Substitutions in a minibinder against a CinA C-terminal domain-containing protein

The target is a CinA C-terminal domain-containing protein.

Target sequence: MPRETIEARIGRRLVAGHQRLAVAESCTGGMLGARLTAVAGSSAYFCGGVIAYANDVKRDLLGVSAALLARAGAVSEPVARAMVRGACRRLGSDWAVSITGVAGPGGGSPGKPVGTVWIAIGGTRGGIARRFRFRGSRSGIRRSAVDAALRMLNRQLN

Starting binder sequence: MIKFIIDGYEVELEKLPDGKIIVRFGGYTAILKRNDDDPDILDVFIFDKDDDDDDDDDAEDVIFEVVELIAKKLGYTDDQIIYHFPPDD

Computed backbone of the complex, before any changes:
Amino acid sequence: MPRETIEARIGRRLVAGHQRLAVAESCTGGMLGARLTAVAGSSAYFCGGVIAYANDVKRDLLGVSAALLARAGAVSEPVARAMVRGACRRLGSDWAVSITGVAGPGGGSPGKPVGTVWIAIGGTRGGIARRFRFRGSRSGIRRSAVDAALRMLNRQLN
Amino acid sequence: MIKFIIDGYEVELEKLPDGKIIVRFGGYTAILKRNDDDPDILDVFIFDKDDDDDDDDDAEDVIFEVVELIAKKLGYTDDQIIYHFPPDD
Repeated sequence: MPRETIEARIGRRLVAGHQRLAVAESCTGGMLGARLTAVAGSSAYFCGGVIAYANDVKRDLLGVSAALLARAGAVSEPVARAMVRGACRRLGSDWAVSITGVAGPGGGSPGKPVGTVWIAIGGTRGGIARRFRFRGSRSGIRRSAVDAALRMLNRQLN
Repeated sequence: MIKFIIDGYEVELEKLPDGKIIVRFGGYTAILKRNDDDPDILDVFIFDKDDDDDDDDDAEDVIFEVVELIAKKLGYTDDQIIYHFPPDD
């Protein structure tokens, strides 16, 4: 039986609500934006995004404070939420999705092992953030993070 | 096994003797267990049902809502929860 893709459903819901979406990606490197823009007509609701891979890009383009990055680290709930607020503010979107994580194979630590990913969804008035631990290769972790972000966004628009 | 209503949906809940909690709804199963290494962390494993086409868009939302409520009643904050999507058993 034919089924609407999750990306297309997100788009339909955003259009119905007259809402626009931005993304702030770190470890996923633009893969979330690529999935969202694969939907024909996505320019009706998709603003764009920031690939905030380096901390100075998180700071300078998304307004994530240097103190927050130093205190919490880039892979953290408060940074993920700040990336959402920054993306909404800088791109003028109603919603934003942020992804920050450790895709590996290196870069893990005892408190944030490889596969640790924070995903935040929100708009002007609150949102949600979740921590995931994905297993697998670097490319597998990145794919899983994008899939989880799409599922989270779809739920918030419901 | 206990059944309760959330937003008009009937959800099944079972507490196992080892302290794990199983939640079932709409073909989804969630298993909540205290982390083996850090008792301040709650691991939540989400299993989707088989790859048939009867997946309900609302079912995943309900399972996450119920899991979040249970985790809060157990005393976990959002940053103490780790979500896992393991392969099918």

Every structure and every verdict on binding here comes from computation rather than experiment.

1. The first round makes Y83->F in the binder's sixth strand, where tyrosine rests against target R130 and F132 and pairs its backbone with R131 and R133. By the model, the variant is more likely to bind, and it becomes the current lead. Phenylalanine keeps all these contacts, while binder H84 gains a hydrogen bond to target R135 and binder F85 reaches target F134. The hydroxyl was probably unwelcome on this largely nonpolar patch.

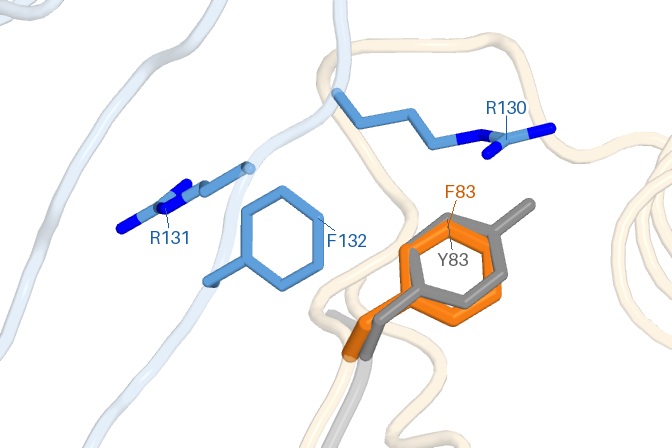
Y83->F beside target R130, R131 and F132, with the old side chain in gray, the new one in orange and target residues in blue. Dashes in these pictures mark polar contacts in a single prediction; the text follows the consensus of the predictions, so the two can differ.

2. F64->Y + F83->Y alters two binder rings, in the first helix and sixth strand, that both lie against target R130 and F132. The model finds this design far less likely to bind than the current lead and cannot place it reliably. Two hydroxyls on one nonpolar patch may be costly, though this round cannot apportion the loss.

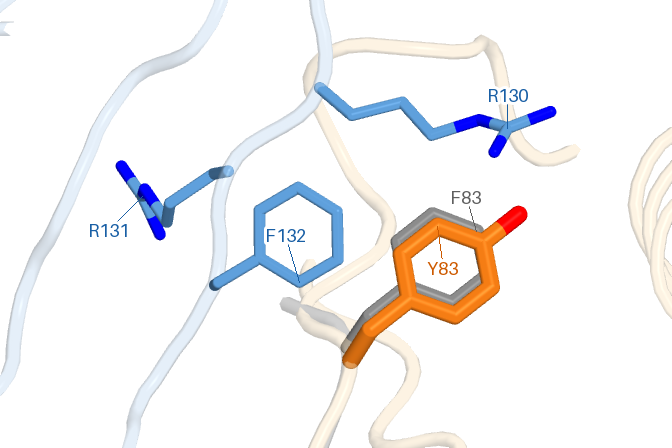
F83->Y with target R130, R131 and F132.

3. E68->Q replaces a helix glutamate that leans on target R130 and forms a salt bridge with it. Binding becomes less likely in the prediction, and no dependable complex emerges. Glutamine is similar in size but neutral, which suggests that the negative charge matters here.

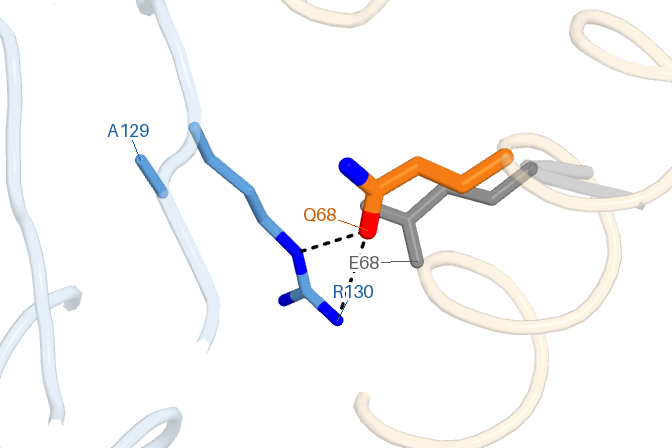
E68->Q with target A129 and R130.

4. Next comes E60->D + E68->R + I81->M + F83->M. Binder E60 and E68 form salt bridges with target R151 and R130 respectively, I81 grazes target R131, and F83 sits on target R130 and F132. The modelled likelihood of binding falls steeply, leaving the binder's position uncertain. An arginine facing R130 could be repelled, but no one substitution can be blamed.

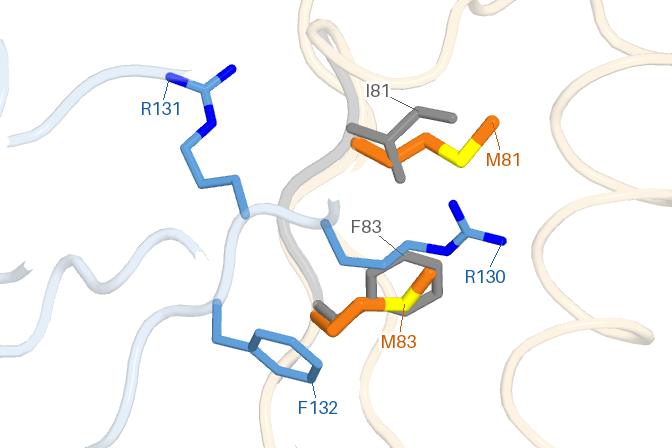
F83->M and I81->M with target R130, R131 and F132.

5. In F64->M + D79->S, the binder's helix phenylalanine contacts target R130 and F132, and its loop aspartate touches target W118 close to the similarly charged E77. The pair is predicted more likely to bind and takes over as the current lead. Methionine keeps both packing partners, serine makes a backbone hydrogen bond to target R131, and binder D78 also moves clear of E77. Reduced repulsion is a plausible reason, although methionine's flexibility could contribute too.

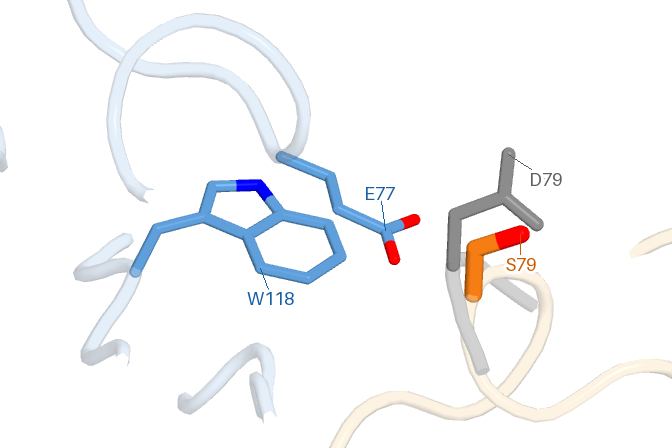
D79->S with target E77 and W118.

6. P87->W changes a proline near the binder's C-terminus that nestles against target R135 and G136. The resulting design is much less likely to bind, by the model. Tryptophan only skims target F134, R135 and S144, and distant contacts with target R3 and I6 disappear. Compact, rigid proline presumably fits this target loop in a way that a bulky ring cannot.

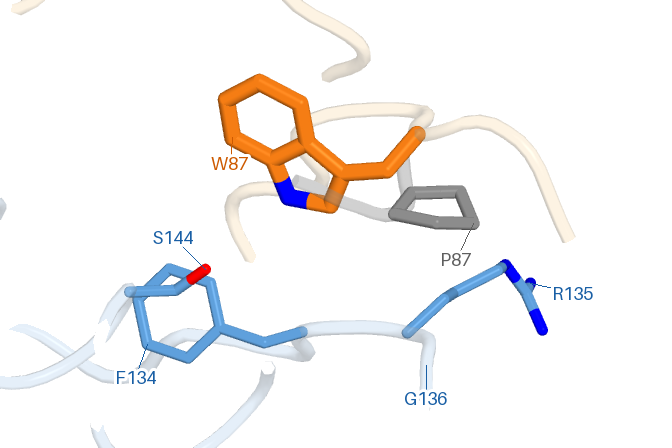
P87->W with target F134, R135, G136 and S144.

7. F83->Y is now made alone, at the phenylalanine that covers target R130 and F132 and pairs with the target strand. The model rates binding far less likely. Tyrosine keeps the same local contacts, so these do not explain the drop, though binder D55, D57 and D61 lose contacts with target R3, I6 and R130 respectively. As in the first round, the likely cost is a partly buried hydroxyl.

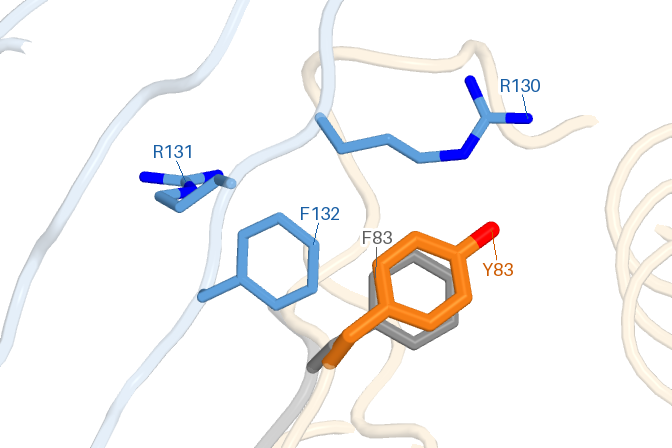
F83->Y with target R130, R131 and F132.

8. I82->Y enlarges the neighbouring strand residue, which packs against target R131. This variant is computed to be less likely to bind than the current lead. Tyrosine spreads across target R131, F132 and R133, but the binder shifts, losing contacts with R3 and I6 and rearranging its helix salt bridges. The larger ring seems to gain local contact at the expense of the overall fit.

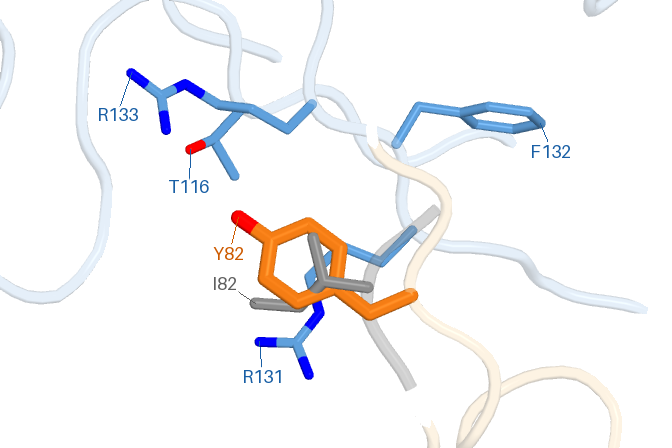
I82->Y with target T116, R131, F132 and R133.

9. D53->N removes a charge from the binder's acidic loop, at a residue that just brushes target R3. The predicted chance of binding is essentially unchanged, and the current lead stays. Asparagine makes no lasting contact with the target, so the original one probably counted for little.

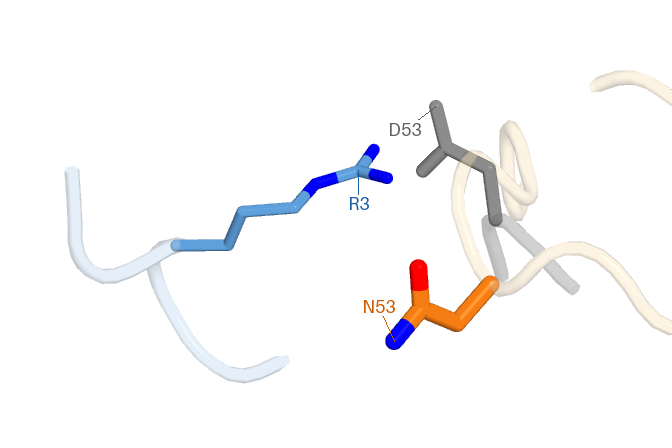
D53->N with target R3.

10. D61->V replaces a helix aspartate that forms a salt bridge with target R130 and rests on R155. The model judges the design more likely to bind, making it the current lead. Valine gives up the salt bridge and lies against both R151 and R155 of the target. Arginine has a hydrocarbon stretch beneath its charged tip, and covering two of these may be worth more than an exposed ion pair.

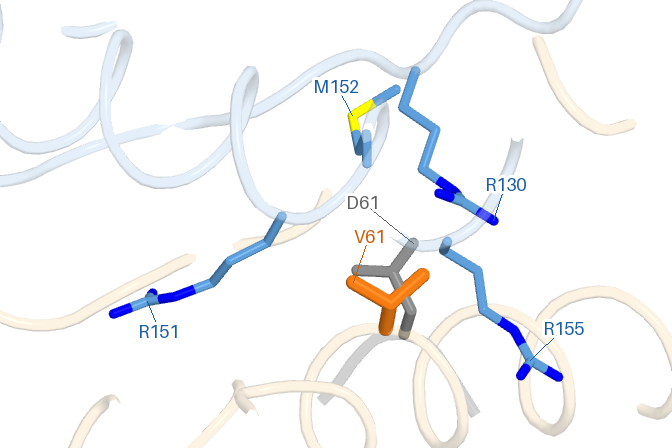
D61->V with target R130, R151, M152 and R155.

11. D53->A returns to the acidic loop, where this aspartate now has no stable partner on the target. By the model, binding is about as likely as before, and the substitution is not kept. Alanine finds no partner either, consistent with a position at the fringe of the interface.

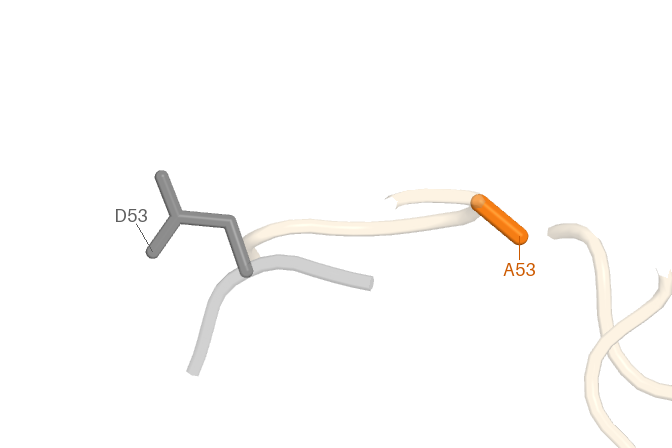
D53->A, with the old binder laid onto the new pose and no target residue near enough to draw.

12. Y9->D + P87->Y alters a second-strand tyrosine that hydrogen-bonds to target R155 and the proline that touches target R135. Together they leave the design less likely to bind in the model. Neither new residue holds a contact, binder F85 loses its backbone bonds to target R133 and R135, and binder D88 loses a salt bridge with target R143. Fraying of the strand pairing would fit the earlier result at position 87, but Y9->D may share responsibility.

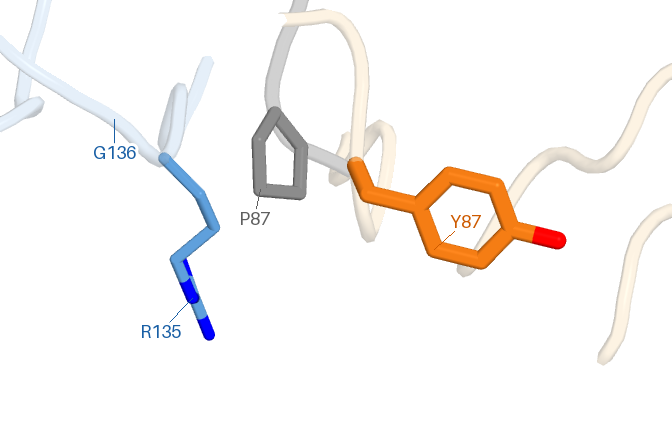
P87->Y with target R135 and G136.

13. The next round combines D7->G + V44->A + D52->E + E60->I. Of the old binder residues, only E60 steadily contacts the target, packing against R151 and forming a salt bridge with it. Predicted binding becomes more likely, and all four pass into the current lead. Isoleucine keeps the packing without the charge, the other three stay off the target, and binder D55 and D57 regain contact with target R3 and I6. Nonpolar cover for R151 may help, but the credit cannot be assigned to one substitution.

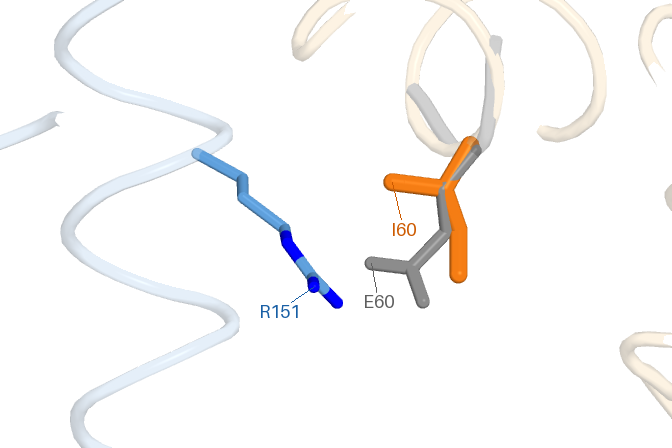
E60->I with target R151.

14. I81->V + H84->S shortens two residues in the sixth strand: isoleucine lightly touches target R131, while histidine lies on target R133 and hydrogen-bonds to R135. The model considers this variant less likely to bind. Valine behaves much as isoleucine did, but serine hardly reaches R133 and lacks the hydrogen bond, and binder F85 loses its backbone bond to R135. The histidine therefore looks the greater loss, although it is not tested alone.

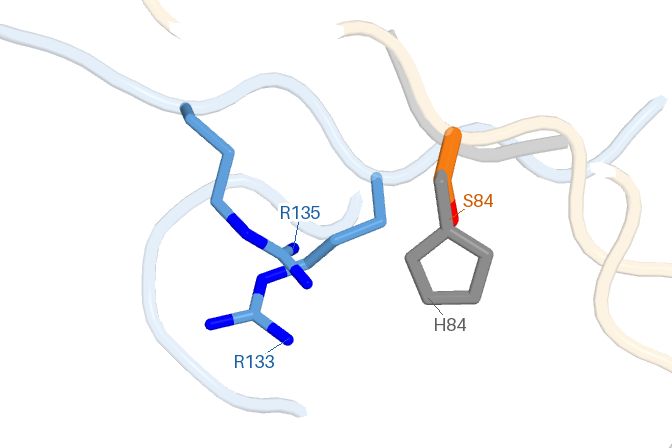
H84->S with target R133 and R135.

15. F45->Y adds a hydroxyl to a ring in the binder's fifth strand that only grazes target R135. The design is about equally likely to bind, by the model, and the current lead is retained. Tyrosine makes the same faint contact, probably leaving its hydroxyl exposed to solvent.

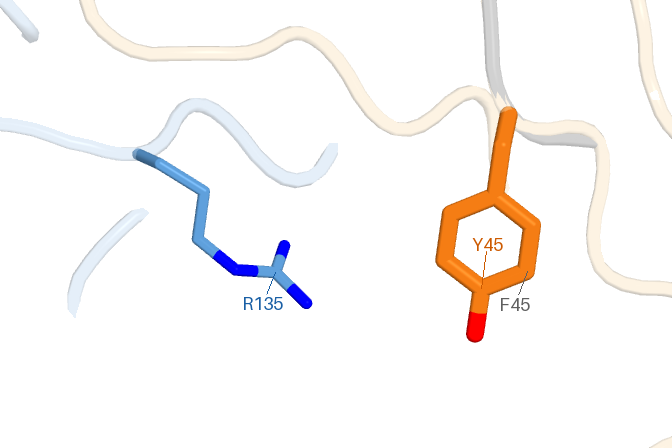
F45->Y with target R135.

The best design overall is that of round 13, which carries D7->G + V44->A + D52->E + E60->I + D61->V + F64->M + D79->S + Y83->F. The model finds it far more likely to bind than the starting design and predicts its interface with confidence.

Final binder sequence: MIKFIIGGYEVELEKLPDGKIIVRFGGYTAILKRNDDDPDILDAFIFDKDDEDDDDDDAIVVIMEVVELIAKKLGYTDSQIIFHFPPDD

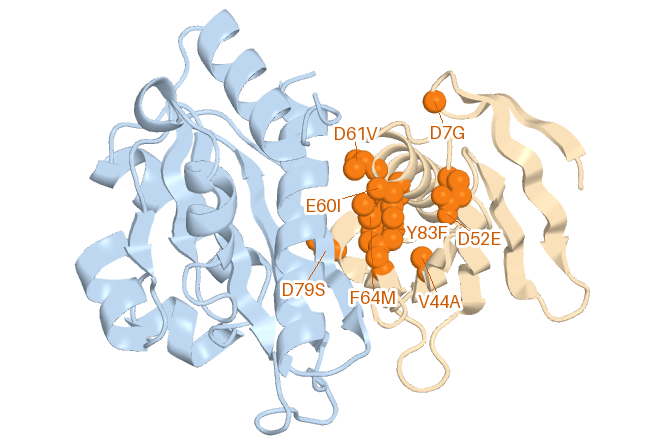
The whole final complex, with the target in pale blue, the binder in pale orange and side chains that differ from the start as orange spheres.

For this target, the predictions favor a binder strand whose backbone pairs with target R131, R133 and R135. Along it, the clearest preference is for phenylalanine over tyrosine at binder position 83, against target R130 and F132. The favored designs also keep I82 on target R131, H84 on R133 and R135, F85 on F132 and F134, and a compact P87 beside R135 and G136.

On the binder's helix, the predictions favor a mix of nonpolar and acidic side chains. Valine at 61 covers target R151 and R155, and acidic E68 pairs with target R130. Binder I60 on target R151, M64 on R130 and F132, and neutral S79 near E77 also appear compatible, though each arrives with other substitutions. The predictions argue against a hydroxyl at binder position 83, large aromatic rings at 82 or 87, loss of the charge at 68 and, less certainly, a short side chain at 84 or an acid beside target E77.